User: The target is ribosome-binding factor A from a Dehalococcoidia bacterium: MTRRTDRINGVLRQEISKLLSHELNDPRLSGVVSITQVETSTDLRRARVYVSVLGDQQEKNTVLSGINSATRFMRRELGERLTIRYVPELSFVLDESLDEAERIFNLMDNLGTNGHSDGDNKG

The starting design is this 70-residue minibinder: NSIRKIKKIILHLIHLFLNFVKDGSEGQKEQLRSNIEKASKILKKLGKESGADEEVDAFIKALRDLVDAQ

Folding the sequences together gives this model.
Amino acid sequence: MTRRTDRINGVLRQEISKLLSHELNDPRLSGVVSITQVETSTDLRRARVYVSVLGDQQEKNTVLSGINSATRFMRRELGERLTIRYVPELSFVLDESLDEAERIFNLMDNLGTNGHSDGDNKG
Amino acid sequence: NSIRKIKKIILHLIHLFLNFVKDGSEGQKEQLRSNIEKASKILKKLGKESGADEEVDAFIKALRDLVDAQ
Repeated sequence: MTRRTDRINGVLRQEISKLLSHELNDPRLSGVVSITQVETSTDLRRARVYVSVLGDQQEKNTVLSGINSATRFMRRELGERLTIRYVPELSFVLDESLDEAERIFNLMDNLGTNGHSDGDNKG
Repeated sequence: NSIRKIKKIILHLIHLFLNFVKDGSEGQKEQLRSNIEKASKILKKLGKESGADEEVDAFIKALRDLVDAQ
């Protein structure tokens, strides 16, 4: 199971990345956007696609909106380009691993800052 | 503020590079190059605004060289 899903994950990641780069002309998708991971369910019916976006939350939401509007097109193209019987249903989510790391880093800074605080807070 | 933005973009590019090294294909290499060029335009503007031009230019060159070596 894991070897089969690993192979489909890699193929989907590569093909979705190609579609994103070459076939989608949506201006919402023109920035720094990458597919960083694909997780296909064990029954091969659904795939979670992680999207990394450079920008603030508004820019990230704009990218997701553009990708979601293109989901039907991408599934059709994947079906035509791949020799798989069923194209998994695609669910696009933000890759927030860097944001989580930043959050943890800020917590560590706050622990150090609180230990030395003389009441100086950012105005 | 420009320095904080520079750091954030640099970390983003390092994340994309490490992700590529771990699991990337040849097709994803070209996408990474394109993303580096898009991000480098933003970095160069911020470097100019903050007086960090040399540091930004050095980072961009190093990242391009690392990608080419893969």

Where does it sit?

Reply: All structures and outcomes here are computed, and real binding may differ. The binder's first helix lies across the target's strands at S34, T36 and S52, reaching L54, D95, L98, E102 and R13. Its second helix meets target R13 and the stretch from S30 to S34.

User: How would you classify the binder mutant L11R+G27V?

Reply: Strongly affinity-reducing, by prediction. L11 only grazes target L98, while R11 lies against target E102. V27 reaches target K18, where glycine had no steady contact. Binder H12 trades its hydrogen bond with target S52 for one with L54's backbone, and the bonds from binder H15 to target D95 and binder N35 to target S34 disappear. The pair alone cannot show which substitution is responsible.

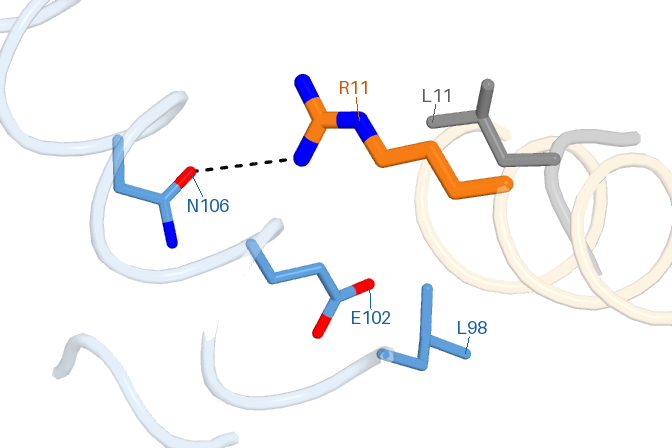
L11R near target L98, E102 and N106, with the old side chain gray, the new one orange and target residues blue. Throughout, dashed lines are the polar contacts of just the one model drawn; a bond that most other predictions lack is treated as absent in the text.

User: How would H12F+Q28A change the interaction?

Reply: It would be expected to weaken it. F12 keeps histidine's packing on target S52, V53, L54 and L98 and adds V32, but cannot hydrogen-bond to S52. A28 loses glutamine's contact with target R13. Binder H15 and N35 again lose their bonds to target D95 and S34. Either substitution could be costly.

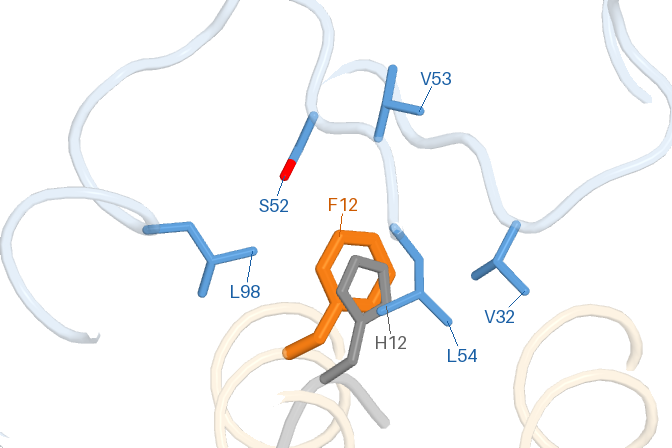
H12F among target V32, S52, V53, L54 and L98.

User: Should N19H+Q28S be considered a gain-of-binding mutant?

Reply: No, it is predicted to lose binding by a wide margin. H19 keeps asparagine's packing and hydrogen bond at target T36, though its bond to R13 now runs through backbone. S28 loses contact with target R13, and binder N35 loses its bond to target S34. New contacts from binder D23 to target R13 and binder Q31 to target S17 apparently do not compensate.

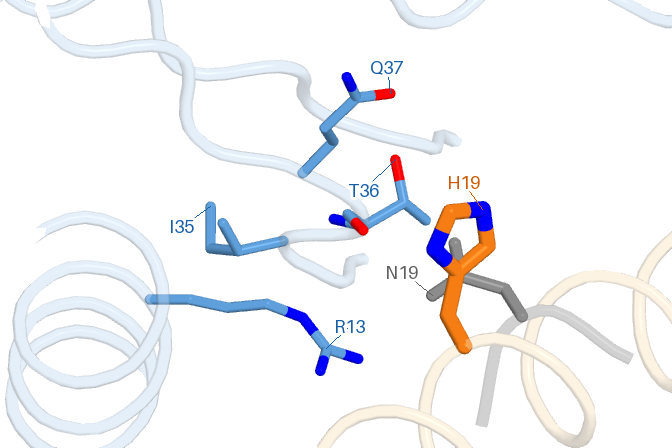
N19H beside target R13, I35, T36 and Q37.

User: Would N19H+Q28L make a stronger or weaker binder?

Reply: Neither; predicted binding is comparable, so the starting design stays. H19 behaves as before and binder N35 again loses that bond, but L28 rests on target R13 and Q14. Only position 28 separates this mutant from the previous one, which suggests it needs a side chain long enough to reach the target's helix, though not necessarily a polar one.

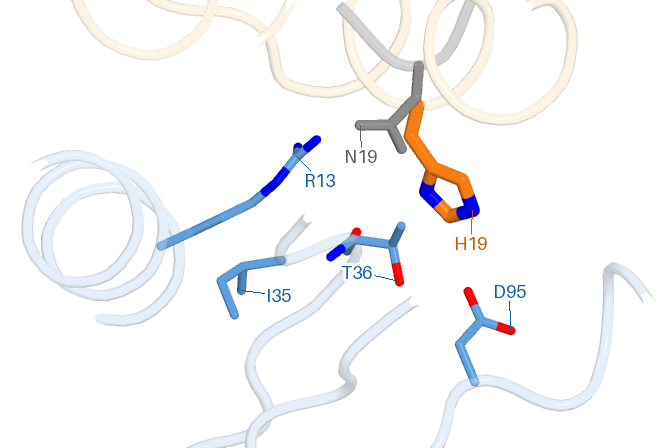
N19H with target R13, I35, T36 and D95.

User: Is H15R+N19Y worth synthesizing for tighter binding?

Reply: No, it is predicted to bind much worse, with no reliable placement on the target. H15 originally bonds to target D95 and packs on L98, while N19 bonds to target R13 and T36's backbone. Larger side chains may fit poorly here, but there are no trustworthy new contacts to check.

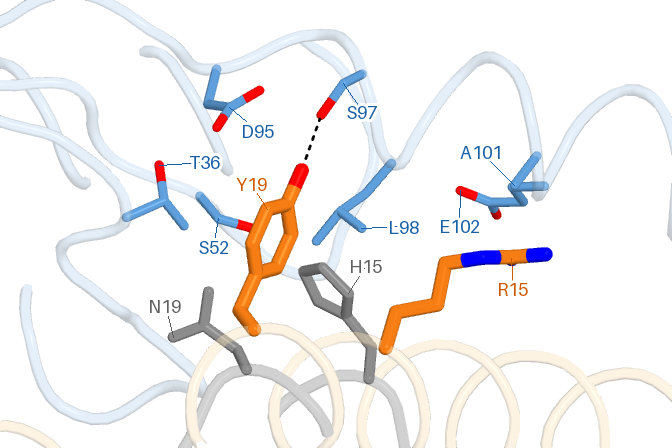
H15R+N19Y near target T36, S52, D95, L98 and E102.

User: How would you classify L11R alone?

Reply: Sharply affinity-reducing in the prediction, which finds no settled complex. Leucine's light touch on target L98 hardly explains so large a loss. Perhaps a charge is unwelcome beside that hydrophobic residue, or leucine supports the binder's fold. L11R could therefore account for the earlier loss with G27V.

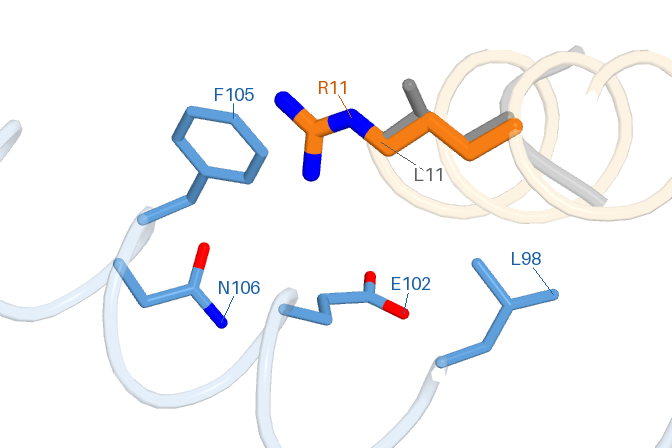
L11R with target L98, E102, F105 and N106.

User: What would H12D+N35E do to the interaction?

Reply: It would be expected to weaken it greatly, leaving the binding position uncertain. H12 normally bonds to target S52 amid V53, L54 and L98. N35 packs on target V32 and bonds to S34 and V33's backbone. Carboxylates probably suit these uncharged surroundings poorly: they are costly to bury and cannot donate a hydrogen bond to a backbone carbonyl.

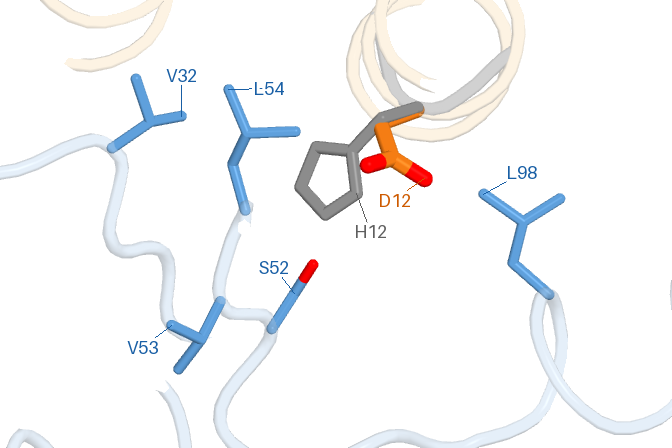
H12D, laid onto the earlier design's pose, with target V32, S52, V53, L54 and L98.

User: Does R4K+L16F count as a gain of binding?

Reply: No, the predicted loss is large, and the mutant has no dependable docking. R4 only brushes target E102, and lysine preserves its charge. L16 sits against target S34, where a rigid ring may be harder to accommodate. That makes L16F the likelier cause, though it is not isolated.

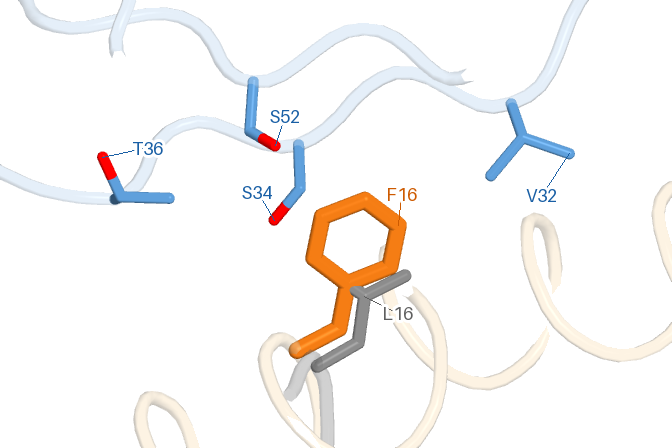
L16F facing target V32, S34, T36 and S52.

User: Would S25A+Q31Y be stronger or weaker?

Reply: Much weaker, as modelled, with no clear bound arrangement. S25, in the binder's loop, skims target Q14, and Q31 lightly touches target S17, L20, S21 and V33. Such faint contacts explain little. Tyrosine might crowd the site, or losing the serine hydroxyl might unsettle the loop.

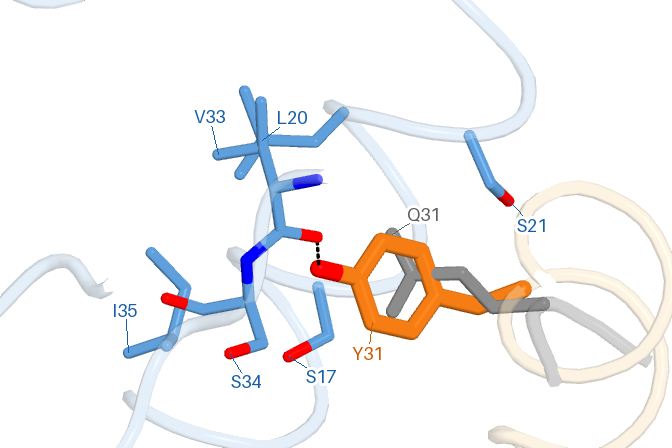
Q31Y near target S17, L20, S21, V33, S34 and I35.

User: Is K8R+H15F worth making?

Reply: Yes, likely worth it: predicted binding improves. K8 simply rests against target E102, whereas R8 forms salt bridges with D99 and E102, despite the nearby positive charge of target K60. F15 gives up histidine's bond to target D95 but packs on T36 as well as L98. Charge pairing and broader hydrophobic contact could both contribute. This becomes the best design so far, and both substitutions carry forward.

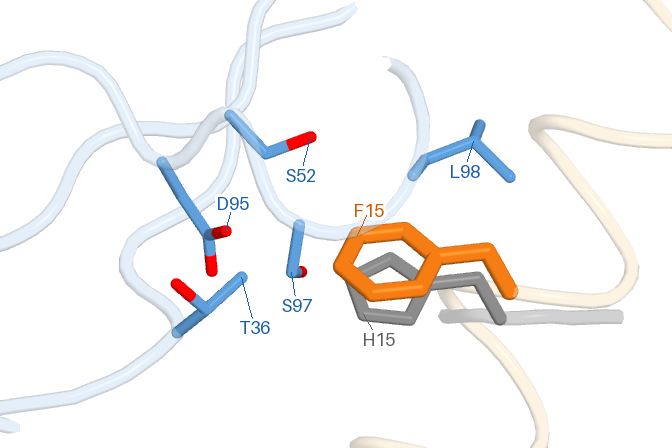
H15F beside target T36, S52, D95, S97 and L98.

User: On that background, how would you classify L16Y+N35A?

Reply: Heavily affinity-reducing, according to a prediction that cannot place the binder reliably. L16 now lies lightly against target V32, S34, T36 and S52, and tyrosine may be too bulky there. Alanine cannot make N35's side-chain hydrogen bonds to target S34 and V33's backbone. Their separate effects are unknown.

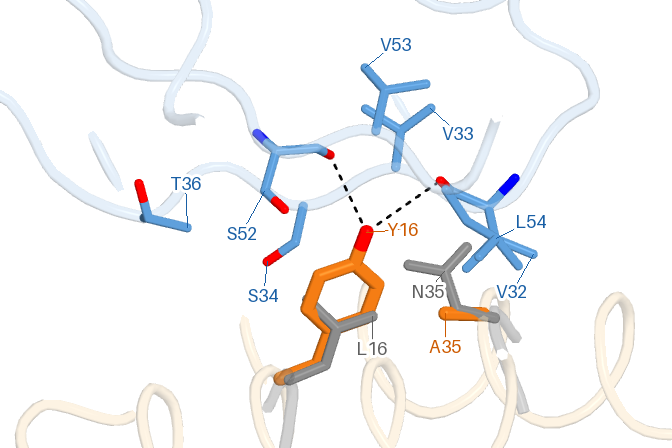
L16Y+N35A along target V32 to S34, T36 and S52 to L54.

User: How would L16D+N35D affect the interaction?

Reply: It would be expected to weaken it severely, again without a credible complex. D16 puts a charge where leucine faces the target's uncharged strands. D35 keeps asparagine's shape but loses its donor group, probably needed for the bond to target V33's backbone. Size alone seems not to be the issue at these positions.

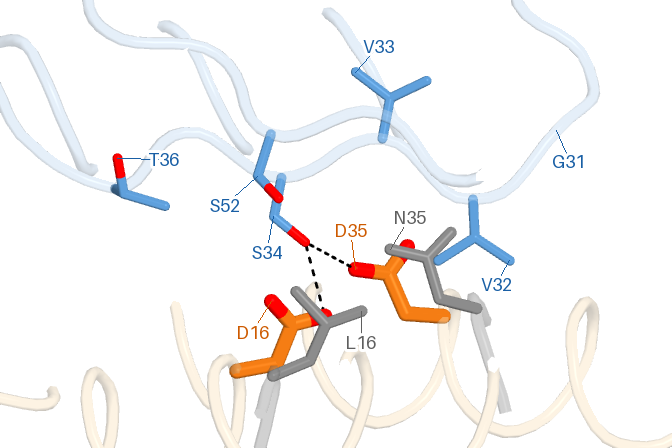
L16D+N35D with target G31 to S34, T36 and S52.

User: Should G27V alone be considered a gain-of-binding mutant?

Reply: Yes, it is predicted to gain binding. Glycine has no lasting contact, whereas valine packs on target Q14 and K18, plausibly against the carbon portions of their side chains. Binder S25 also settles against target Q14 and binder Q28 bonds to target S17, although binder H12 loses its packing on target V53. G27V joins K8R+H15F in the best design so far. Its earlier pairing with L11R may have masked a benefit, though the background differs.

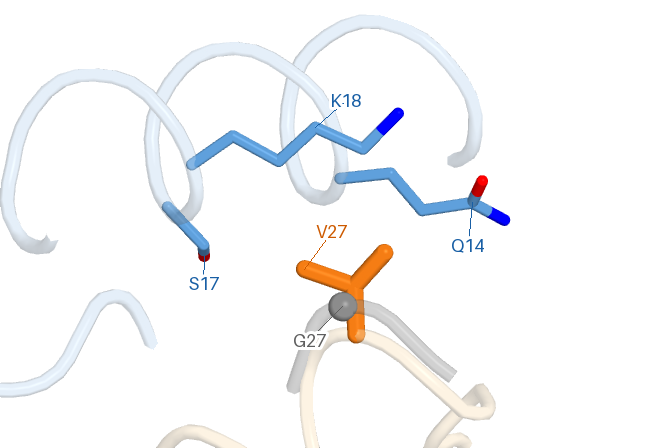
G27V against target Q14, S17 and K18.

User: With N19G+S25T, would you call the binder stronger or weaker?

Reply: Far weaker, by prediction. G19 barely reaches target R13, losing asparagine's hydrogen bonds to R13 and T36's backbone along with its packing on T36. T25 packs on target Q14 just as serine does. The contacts therefore point to N19G, and glycine may also loosen the binder's helix.

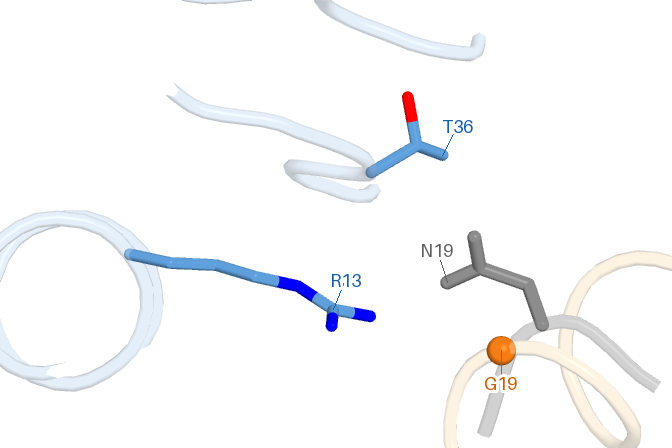
N19G near target R13 and T36.

User: Is Q28M+S34I worth synthesizing?

Reply: Yes, probably, as predicted binding is tighter. Q28 packs on target R13 and bonds to S17. M28 gives up that bond but lies along R13, Q14 and S17, consistent with a long, flexible side chain suiting this surface. Binder S34 has no steady contact, and I34 only grazes target S21 and H22. Binder S25 switches from packing on target Q14 to hydrogen-bonding with it, while binder N35 loses its bond to target S34. M28 looks the larger contributor, but is not isolated. Both enter the best design so far.

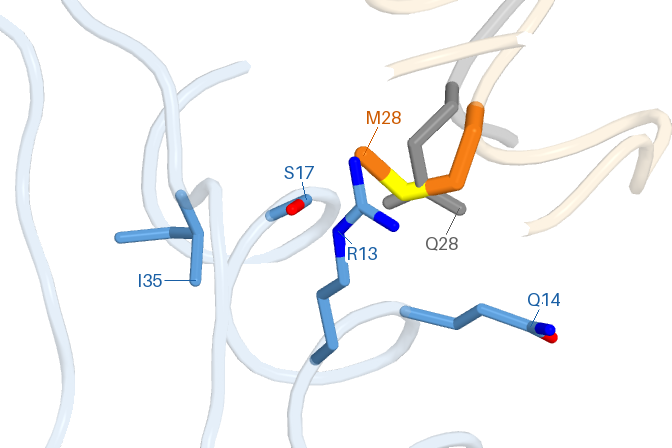
Q28M with target R13, Q14, S17 and I35.

User: How would you classify L16F+N19L?

Reply: Strongly affinity-reducing in the model. F16 packs on target V32, S34 and S52, which leucine only brushes. L19 still packs on target T36 but cannot make asparagine's hydrogen bonds. Binder S25 also loses its bond to target Q14, and binder M28 loses contact with target R13 and S17. The ring's added packing seems not to repay these losses, so neither substitution is kept.

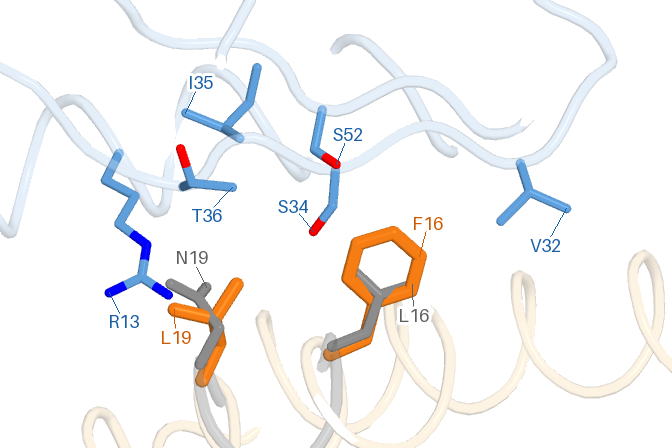
L16F+N19L beside target R13, V32, S34, I35, T36 and S52.

User: Which design is best overall?

Reply: The one carrying K8R+H15F+G27V+Q28M+S34I, which has a confidently modelled interface and is predicted to bind far better than the start: NSIRKIKRIILHLIFLFLNFVKDGSEVMKEQLRINIEKASKILKKLGKESGADEEVDAFIKALRDLVDAQ

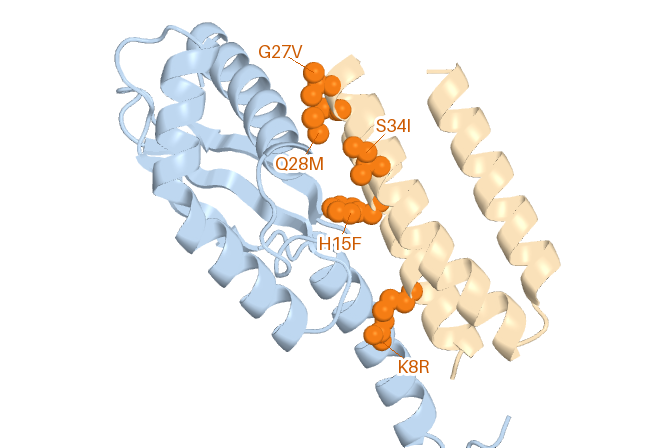
The whole final complex, with the target pale blue, the binder pale orange and side chains that differ from the start as orange spheres.

User: What does this target want from a binder?

Reply: The predictions favor hydrophobic packing around a set of hydrogen bonds. On the binder's first helix, I9, L11, H12 and F15 cover target L54, L98 and T36, with H12 bonding to S52. Position 19 suits a polar side chain that bonds to target R13 and T36's backbone: asparagine, or histidine when paired with L28. Binder D23 adds a salt bridge to target R13. R8 arrives with a predicted gain, but its salt bridges are not evident in the final interface.

Against the target's helix at R13 to K18, the predictions favor valine at binder position 27 and a long side chain such as methionine at 28. Binder S25 and Q31 bond to target Q14 and S21, while binder N35 and K38 hold the target's backbone at V33 and at S30 and G31.

They disfavor arginine at binder position 11. With less certainty, because these substitutions come in pairs, they also argue against acids at 12, 16 and 35, aromatic rings at 12, 16, 19 and 31, very short side chains at 28, and removing the hydrogen-bonding groups at 19 or 35.